# A minibinder on the helical face of a DUF982 protein

The starting design was an 85-residue helical minibinder that lay across two helices of its target, a DUF982 domain-containing protein from Hyphomicrobiales. All structures and binding effects described here were computed, and none was measured.

Target sequence: MNDRTFDRPVLVKNGQFLIEEIGCLADAFEFLEEWPKNRRGPIYDTAFRACQRAHDGHIPLSVARDAFAGFARSAKVLEDVSAAMPWMAGNTGRATA

Starting design: PTKAELEAYIEIAEELKANVPKADDLKAFLPFLEGQFEAVVGKAPPIIKETEKIFDSLSRKQQIKAVQALFQLFIDVTKKLLANH

The predicted pose of the binder on its target:
Amino acid sequence: MNDRTFDRPVLVKNGQFLIEEIGCLADAFEFLEEWPKNRRGPIYDTAFRACQRAHDGHIPLSVARDAFAGFARSAKVLEDVSAAMPWMAGNTGRATA
Amino acid sequence: PTKAELEAYIEIAEELKANVPKADDLKAFLPFLEGQFEAVVGKAPPIIKETEKIFDSLSRKQQIKAVQALFQLFIDVTKKLLANH
Repeated sequence: MNDRTFDRPVLVKNGQFLIEEIGCLADAFEFLEEWPKNRRGPIYDTAFRACQRAHDGHIPLSVARDAFAGFARSAKVLEDVSAAMPWMAGNTGRATA
Repeated sequence: PTKAELEAYIEIAEELKANVPKADDLKAFLPFLEGQFEAVVGKAPPIIKETEKIFDSLSRKQQIKAVQALFQLFIDVTKKLLANH
């Protein structure tokens, strides 16, 4: 098993209208490697390094997941479940729908 | 969080605190810090949102100091949790 699964996925925006689930380190690395090089600052570097260290078994996976989520939040691509919940509670698979 | 998690959160925060002066977008650290506080403590302190409101009015040197102070607050709180673990 080479790929370590997050206990809580990180939801990120991919383009203007797509939400992508980052559920494991492999997903996080793919997203980071696609991130524009001219937008890679210290927060990007730290998140990438945290994922590498978790991959190598040096830090807990949960900490790497949170560093990645922090990067996504700072880059304004994090889809926050809390911000989405009001419309989802009113529109989604409730029995009254 | 576990002892190992608290230690890693501190290490990441210390690394970022030291690298704040190198960043082009200092304001981006505020949402990052909110996320880290939520992960470790369960909520972000109100001071981060208050800092965000005045952030653009600060000089670059003041912005660096403000962000580094917030990282130090996070480190201090996390070390307190670690000491009680």

Binder helix 1 ran the length of the site. At one end, its E5, A8 and Y9 gathered around the target's V63, reaching I59, P60, S62 and D66 nearby. Farther along, binder E11 paired with target R53, and binder E15 with target T46 and R49. The binder's L16, loop residue A23 and helix 2 residues F29 and F32 covered the target's P42/I43 patch. The rest of helix 2 followed the target from D66 to S74, with binder E34 and E38 forming salt bridges to R73.

Each variant was made from the running best, initially this design, and compared with it.

## Helix 1 and the surrounding scaffold

E15D/F29Q was expected to be a much weaker binder. Binder E15 had made a hydrogen bond to the target's T46 and a salt bridge to R49, while F29 had packed against target I43. The variant could not be placed on the target with confidence. Aspartate keeps the charge but has less reach, and glutamine is a polar replacement for a ring lying against a hydrocarbon side chain. Either edit could have been responsible.

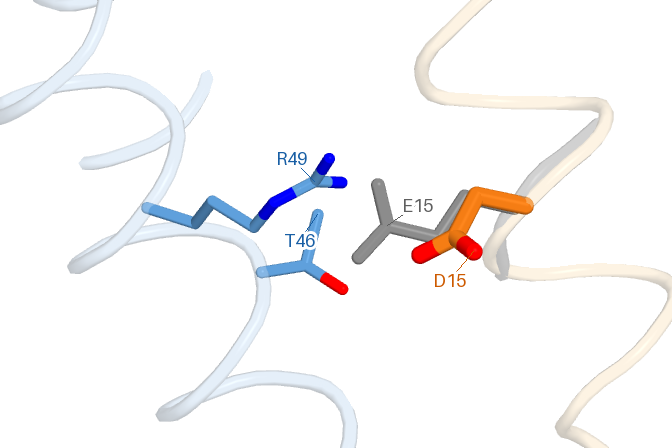
E15D, laid onto the earlier design's pose near target T46 and R49, with the old side chain gray, the new one orange and target residues blue. Each close-up shows one of several predicted models, with close polar atoms joined by dashes; the description keeps to bonds found in a majority of the models.

With Q62E, predicted binding was greatly improved, and this variant became the running best. Binder position 62 lay in helix 4, where neither glutamine nor glutamate held a steady contact with the target. An extra negative charge might suit a site bearing several arginines, or it might help the binder's own fold, but the contacts did not explain the gain.

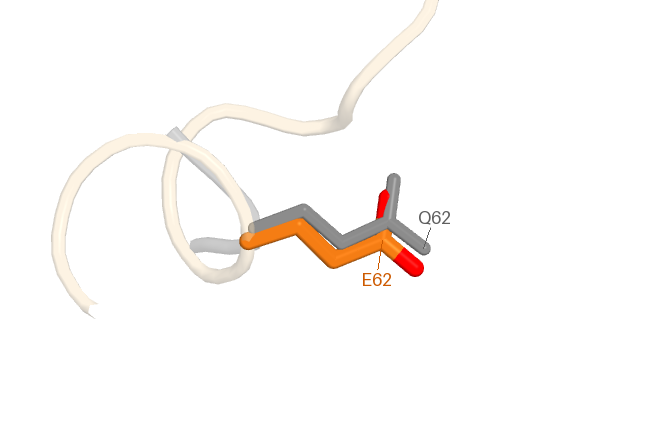
Q62E in the binder, with no target residue close enough to be drawn.

E11R gave a far poorer predicted binder. The glutamate in helix 1 had formed a salt bridge with the target's R53, and with arginine in its place no reliable binding pose emerged. The likely reason was that the edit both removed an attraction and brought two positive groups together.

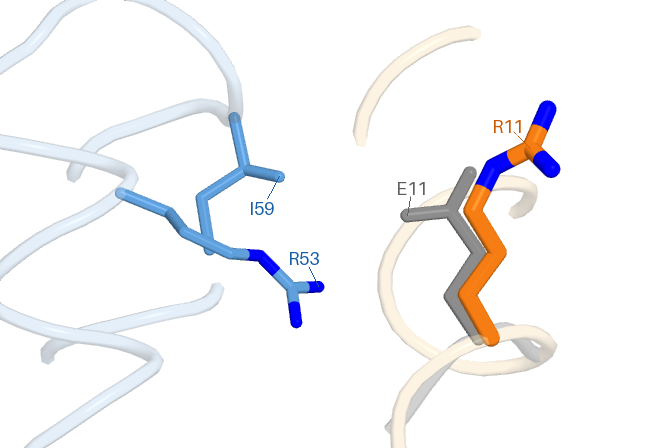
E11R, laid onto the earlier design's pose beside target R53 and I59.

The predicted effect of E14K was strongly negative. Binder E14 had no lasting contact with the target, yet the lysine variant's position on the target was uncertain, so no lost contact accounted for the result. E14 did sit between E11 and E15, the partners of target R53 and R49, and a positive charge there may have made this stretch of helix less attractive to the arginines.

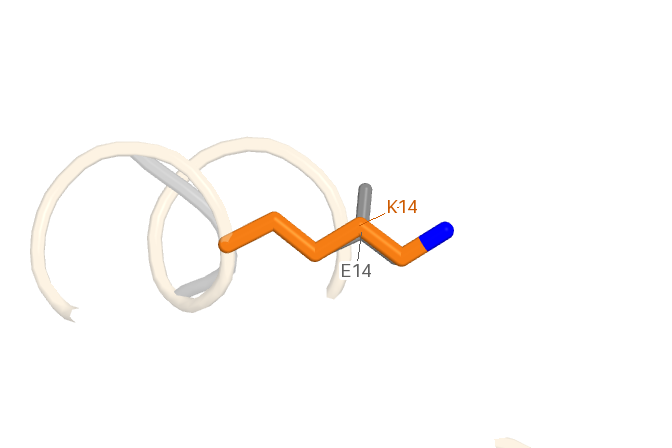
E14K in the binder, with no target residue near enough to appear.

For L16N, predicted binding was much weaker. The leucine had rested on the target's P42, I43 and T46, and the asparagine variant had no dependable placement. Proline, isoleucine and the methyl group of threonine offer a largely nonpolar surface. A polar side chain probably covered it poorly while giving up favorable contact with water.

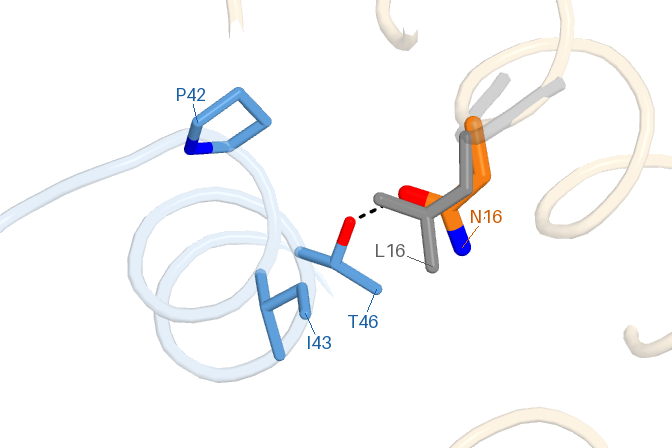
L16N with target P42, I43 and T46.

E15M was a poorer predicted binder. The glutamate had packed on and hydrogen-bonded to target T46 as well as pairing with R49, whereas methionine only lay against R49. Binder E11 picked up a salt bridge to that arginine. Apparently neither this new pairing nor the methionine's limited packing made up for what the glutamate had supplied.

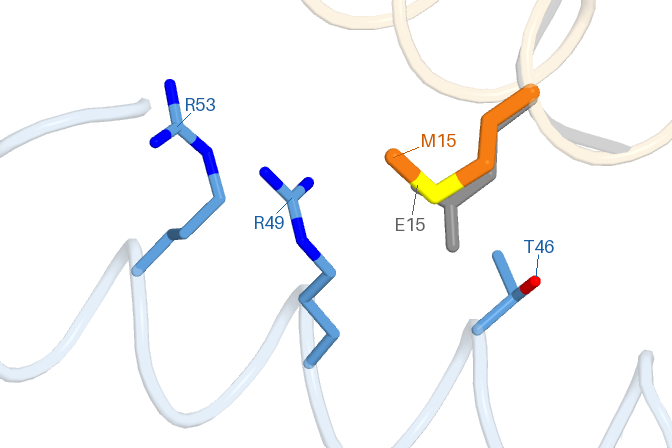
E15M with target T46, R49 and R53.

Predicted binding was sharply reduced by E11Q/L16E, and no convincing complex was modelled. The first edit removed the charge that had paired with target R53, and the second put a charge where leucine had covered target P42, I43 and T46. Both were plausible liabilities, in keeping with the earlier single edits at these positions, but their shares could not be separated.

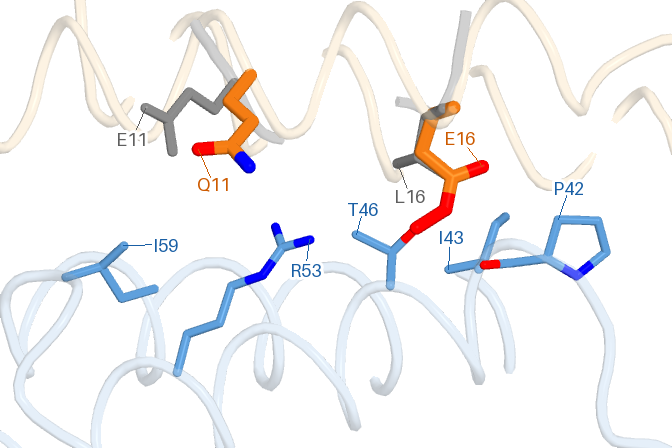
E11Q/L16E with target P42, I43, T46, R53 and I59.

E15Y/A28H was also expected to be a far weaker binder. Tyrosine packed against the target's R49 but kept neither the salt bridge nor the contacts with T46. In helix 2, histidine only grazed target I43 and S74, as alanine had. Elsewhere, binder A4 and I12 gained packing on target P60 and T46, respectively, while binder Y9 and A39 lost their packing on D66, and binder P31 lost S74. This suggested that the binder had shifted on the site, although the shift could not be assigned to either edit.

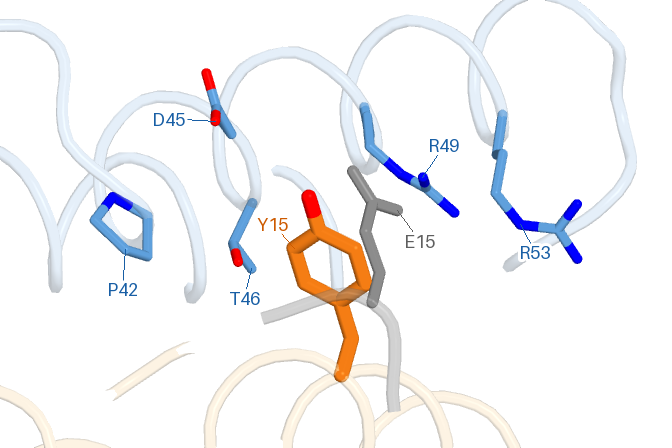
E15Y with target P42, D45, T46, R49 and R53.

## Helix 2 and the loop before it

F32L reduced predicted binding. The phenylalanine had spanned both target helices, touching I43 on one and A67 and G70 on the other. Leucine kept I43 and G70 but no longer reached A67. Binder N19 and A28 gained contacts with target P42 and S74, but binder L16 and P31 lost those same partners, and the salt bridge from binder E38 to target R73 disappeared. Alanine and glycine leave room on a helix surface, which a broad ring probably filled better than leucine could.

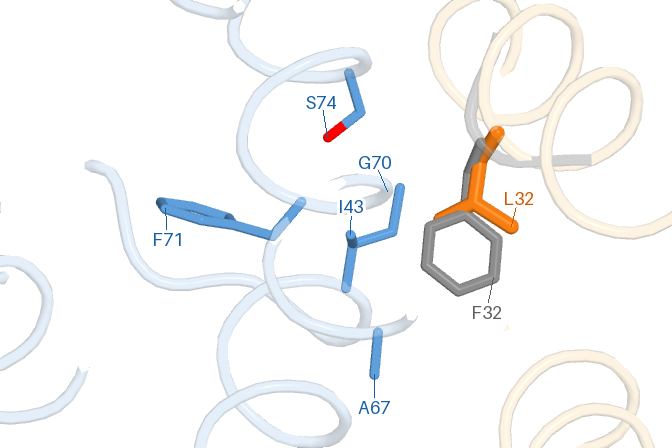
F32L with target I43, A67, G70, F71 and S74.

Q36N had a large negative predicted effect. Binder Q36 had only brushed the target's D66 and A67, yet the asparagine variant lacked a trustworthy pose. Such light contact did little to explain so large a change. Asparagine holds its amide closer to the backbone and is less favorable in a helix, so either reach or local structure may have mattered.

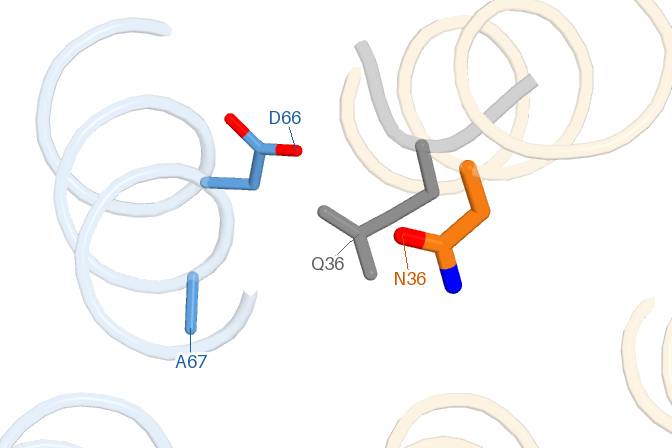
Q36N beside target D66 and A67.

E7R/A23S was expected to be a stronger binder, and both edits were carried into the new running best. Binder position 7, in helix 1, had no steady target contact before or after. In the loop, serine packed on the target's P42 just as alanine had. The contacts therefore offered no explanation, and neither edit could be credited alone. The result did show that added positive charge on helix 1 was not always ruled out.

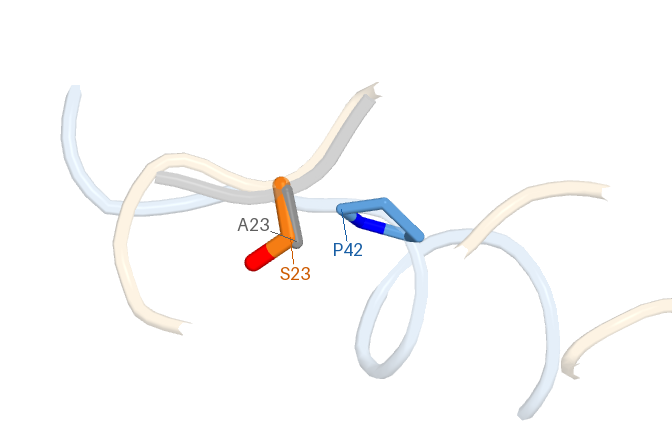
A23S next to target P42.

With E34I/Q36M, predicted binding was weaker. By this stage binder E34 made only glancing contact with target R73, and isoleucine did the same. Methionine lost the light touch that Q36 had on target D66 and A67. Binder A28 gained a backbone hydrogen bond to target S74 and binder F32 reached F71, but binder L16 lost P42 and binder A39 lost D66. Two nonpolar side chains may have been ill suited to this charged edge of the site, though their effects were not isolated.

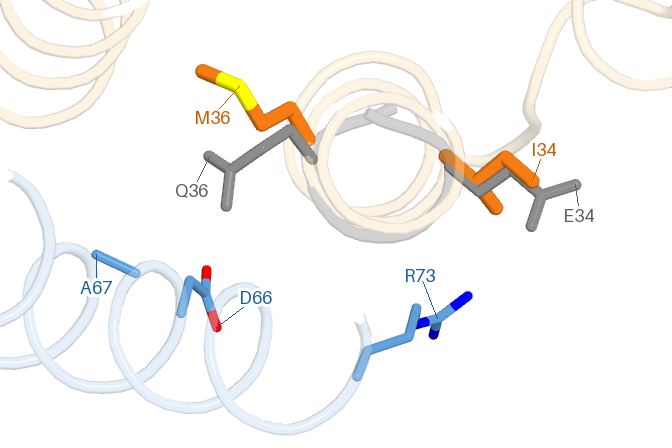
E34I/Q36M with target D66, A67 and R73.

F32S was a much poorer predicted binder. In the running best the ring had packed on target I43 and G70; serine retained only G70, and binder L16 again lost its contact with target P42. Phenylalanine, leucine and serine thus fell in order of size and hydrophobicity, which suggested that this position needed nonpolar bulk to fill the space between the target's helices.

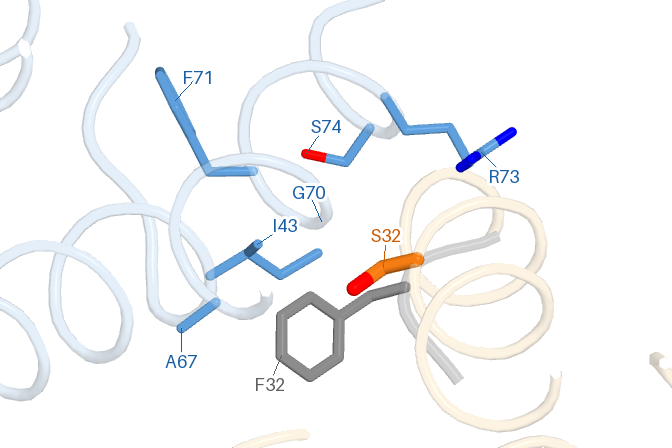
F32S with target I43, A67, G70, F71, R73 and S74.

## Along the rim and away from the contact surface

E15W left predicted binding essentially unchanged, and the running best kept its glutamate. Tryptophan gave up the hydrogen bond to target T46 and the salt bridge to R49, but spread across P42, D45, T46 and R49. The polar contacts were therefore replaceable. Broad packing seemed to compensate for them, whereas methionine and tyrosine, which packed only on R49, had covered much less of this surface.

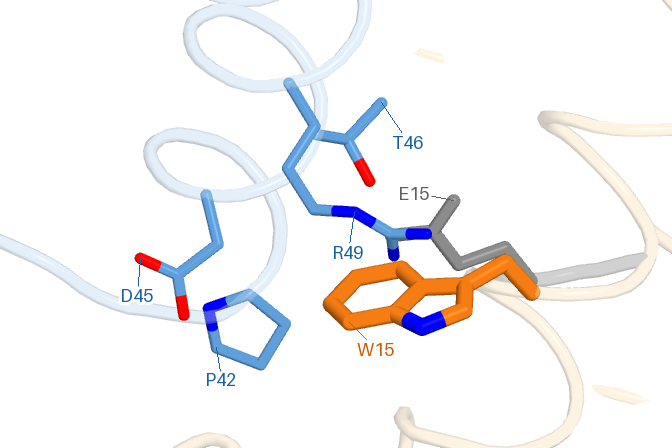
E15W with target P42, D45, T46 and R49.

Predicted binding was improved by L73M, which was added to the running best. Binder position 73 was in helix 4, and neither leucine nor methionine was in steady contact with the target. The more flexible methionine may have eased packing within the binder, but nothing at the interface accounted for the improvement.

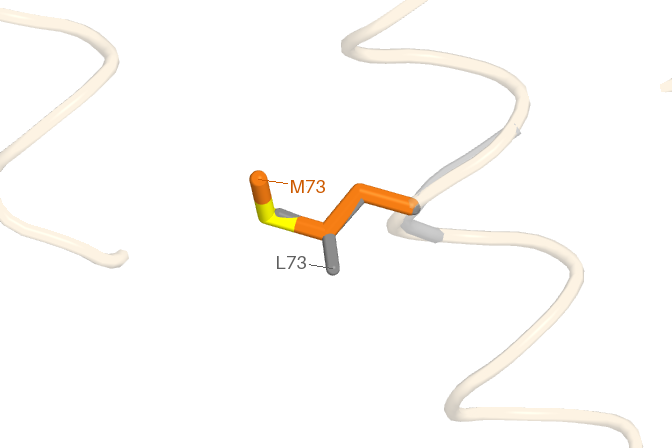
L73M in the binder, with no target residue within drawing distance.

P31D made no appreciable difference to predicted binding and was not kept. Like the proline in binder helix 2, aspartate packed against the target's R73 and S74, and it added a salt bridge to target K76. An ion pair at the edge of a site competes with water and often contributes little, which may be why the extra contact brought no gain.

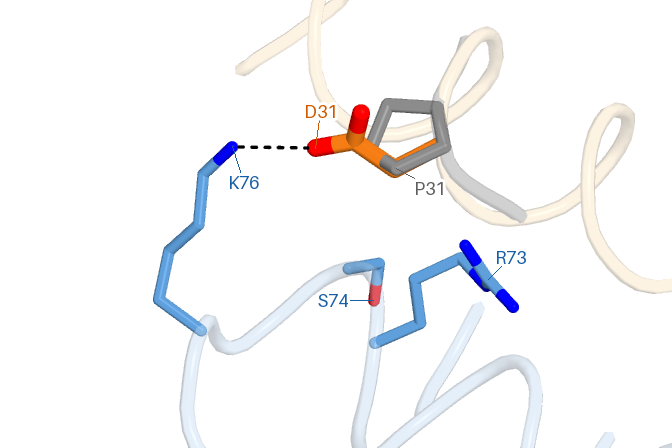
P31D with target R73, S74 and K76.

A8S was expected to be a far weaker binder. The alanine in helix 1 had nestled against the target's I59 and V63, and the serine variant could not be positioned reliably. Although the edit added only a hydroxyl, that group probably found no hydrogen-bond partner between these hydrocarbon side chains. Serine is also less favorable than alanine in a helix.

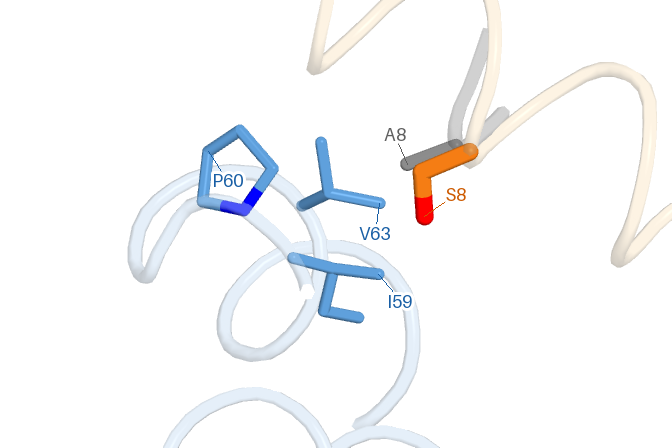
A8S, laid onto the earlier design's pose near target I59, P60 and V63.

## The interface as a whole

The best design overall carried E7R/A23S/Q62E/L73M and was a far better predicted binder than the start.

Final design: PTKAELRAYIEIAEELKANVPKSDDLKAFLPFLEGQFEAVVGKAPPIIKETEKIFDSLSRKEQIKAVQALFQMFIDVTKKLLANH

Its interface was modelled with confidence and largely preserved the original contacts. Binder Q36 now hydrogen-bonded to the backbone of target D66, while binder E34 no longer formed its salt bridge to R73. Of the retained edits, only A23S was in steady contact with the target, so the predicted gain was probably largely indirect.

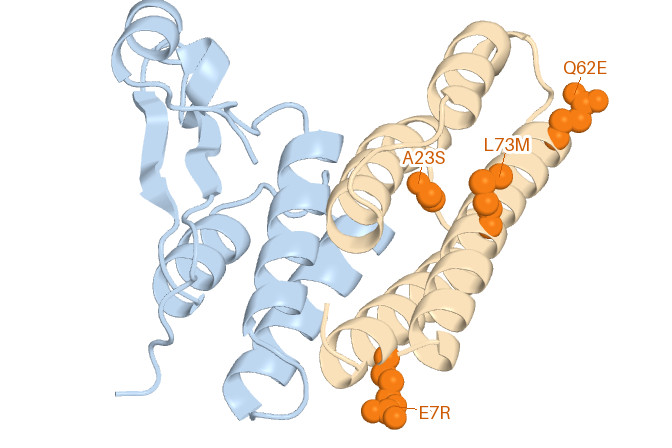
The final complex, with the target pale blue, the binder pale orange and the side chains that differ from the start as orange spheres.

The predictions favored a binder that covered the target's nonpolar patches closely: alanine at binder position 8 against I59 and V63, leucine at 16 against P42, I43 and T46, and a large hydrophobic ring at 32 between I43 and G70. Around these, they favored glutamate at binder 11 facing target R53, glutamine at 36 beside D66, and, at 15, either glutamate for T46 and R49 or a tryptophan broad enough to cover them. Binder 31 accepted proline or aspartate. Binder E5, Y9, F29, E38 and A39 also formed part of the interface, but none was tested alone. Away from the target, glutamate at binder 62 and methionine at 73 were preferred.

The changes to avoid, according to the predictions, were polar side chains at binder 8 or 16, smaller ones at 32, asparagine at 36, and positive charge at 11 or 14, on the stretch of helix 1 that runs past the target's R49 and R53.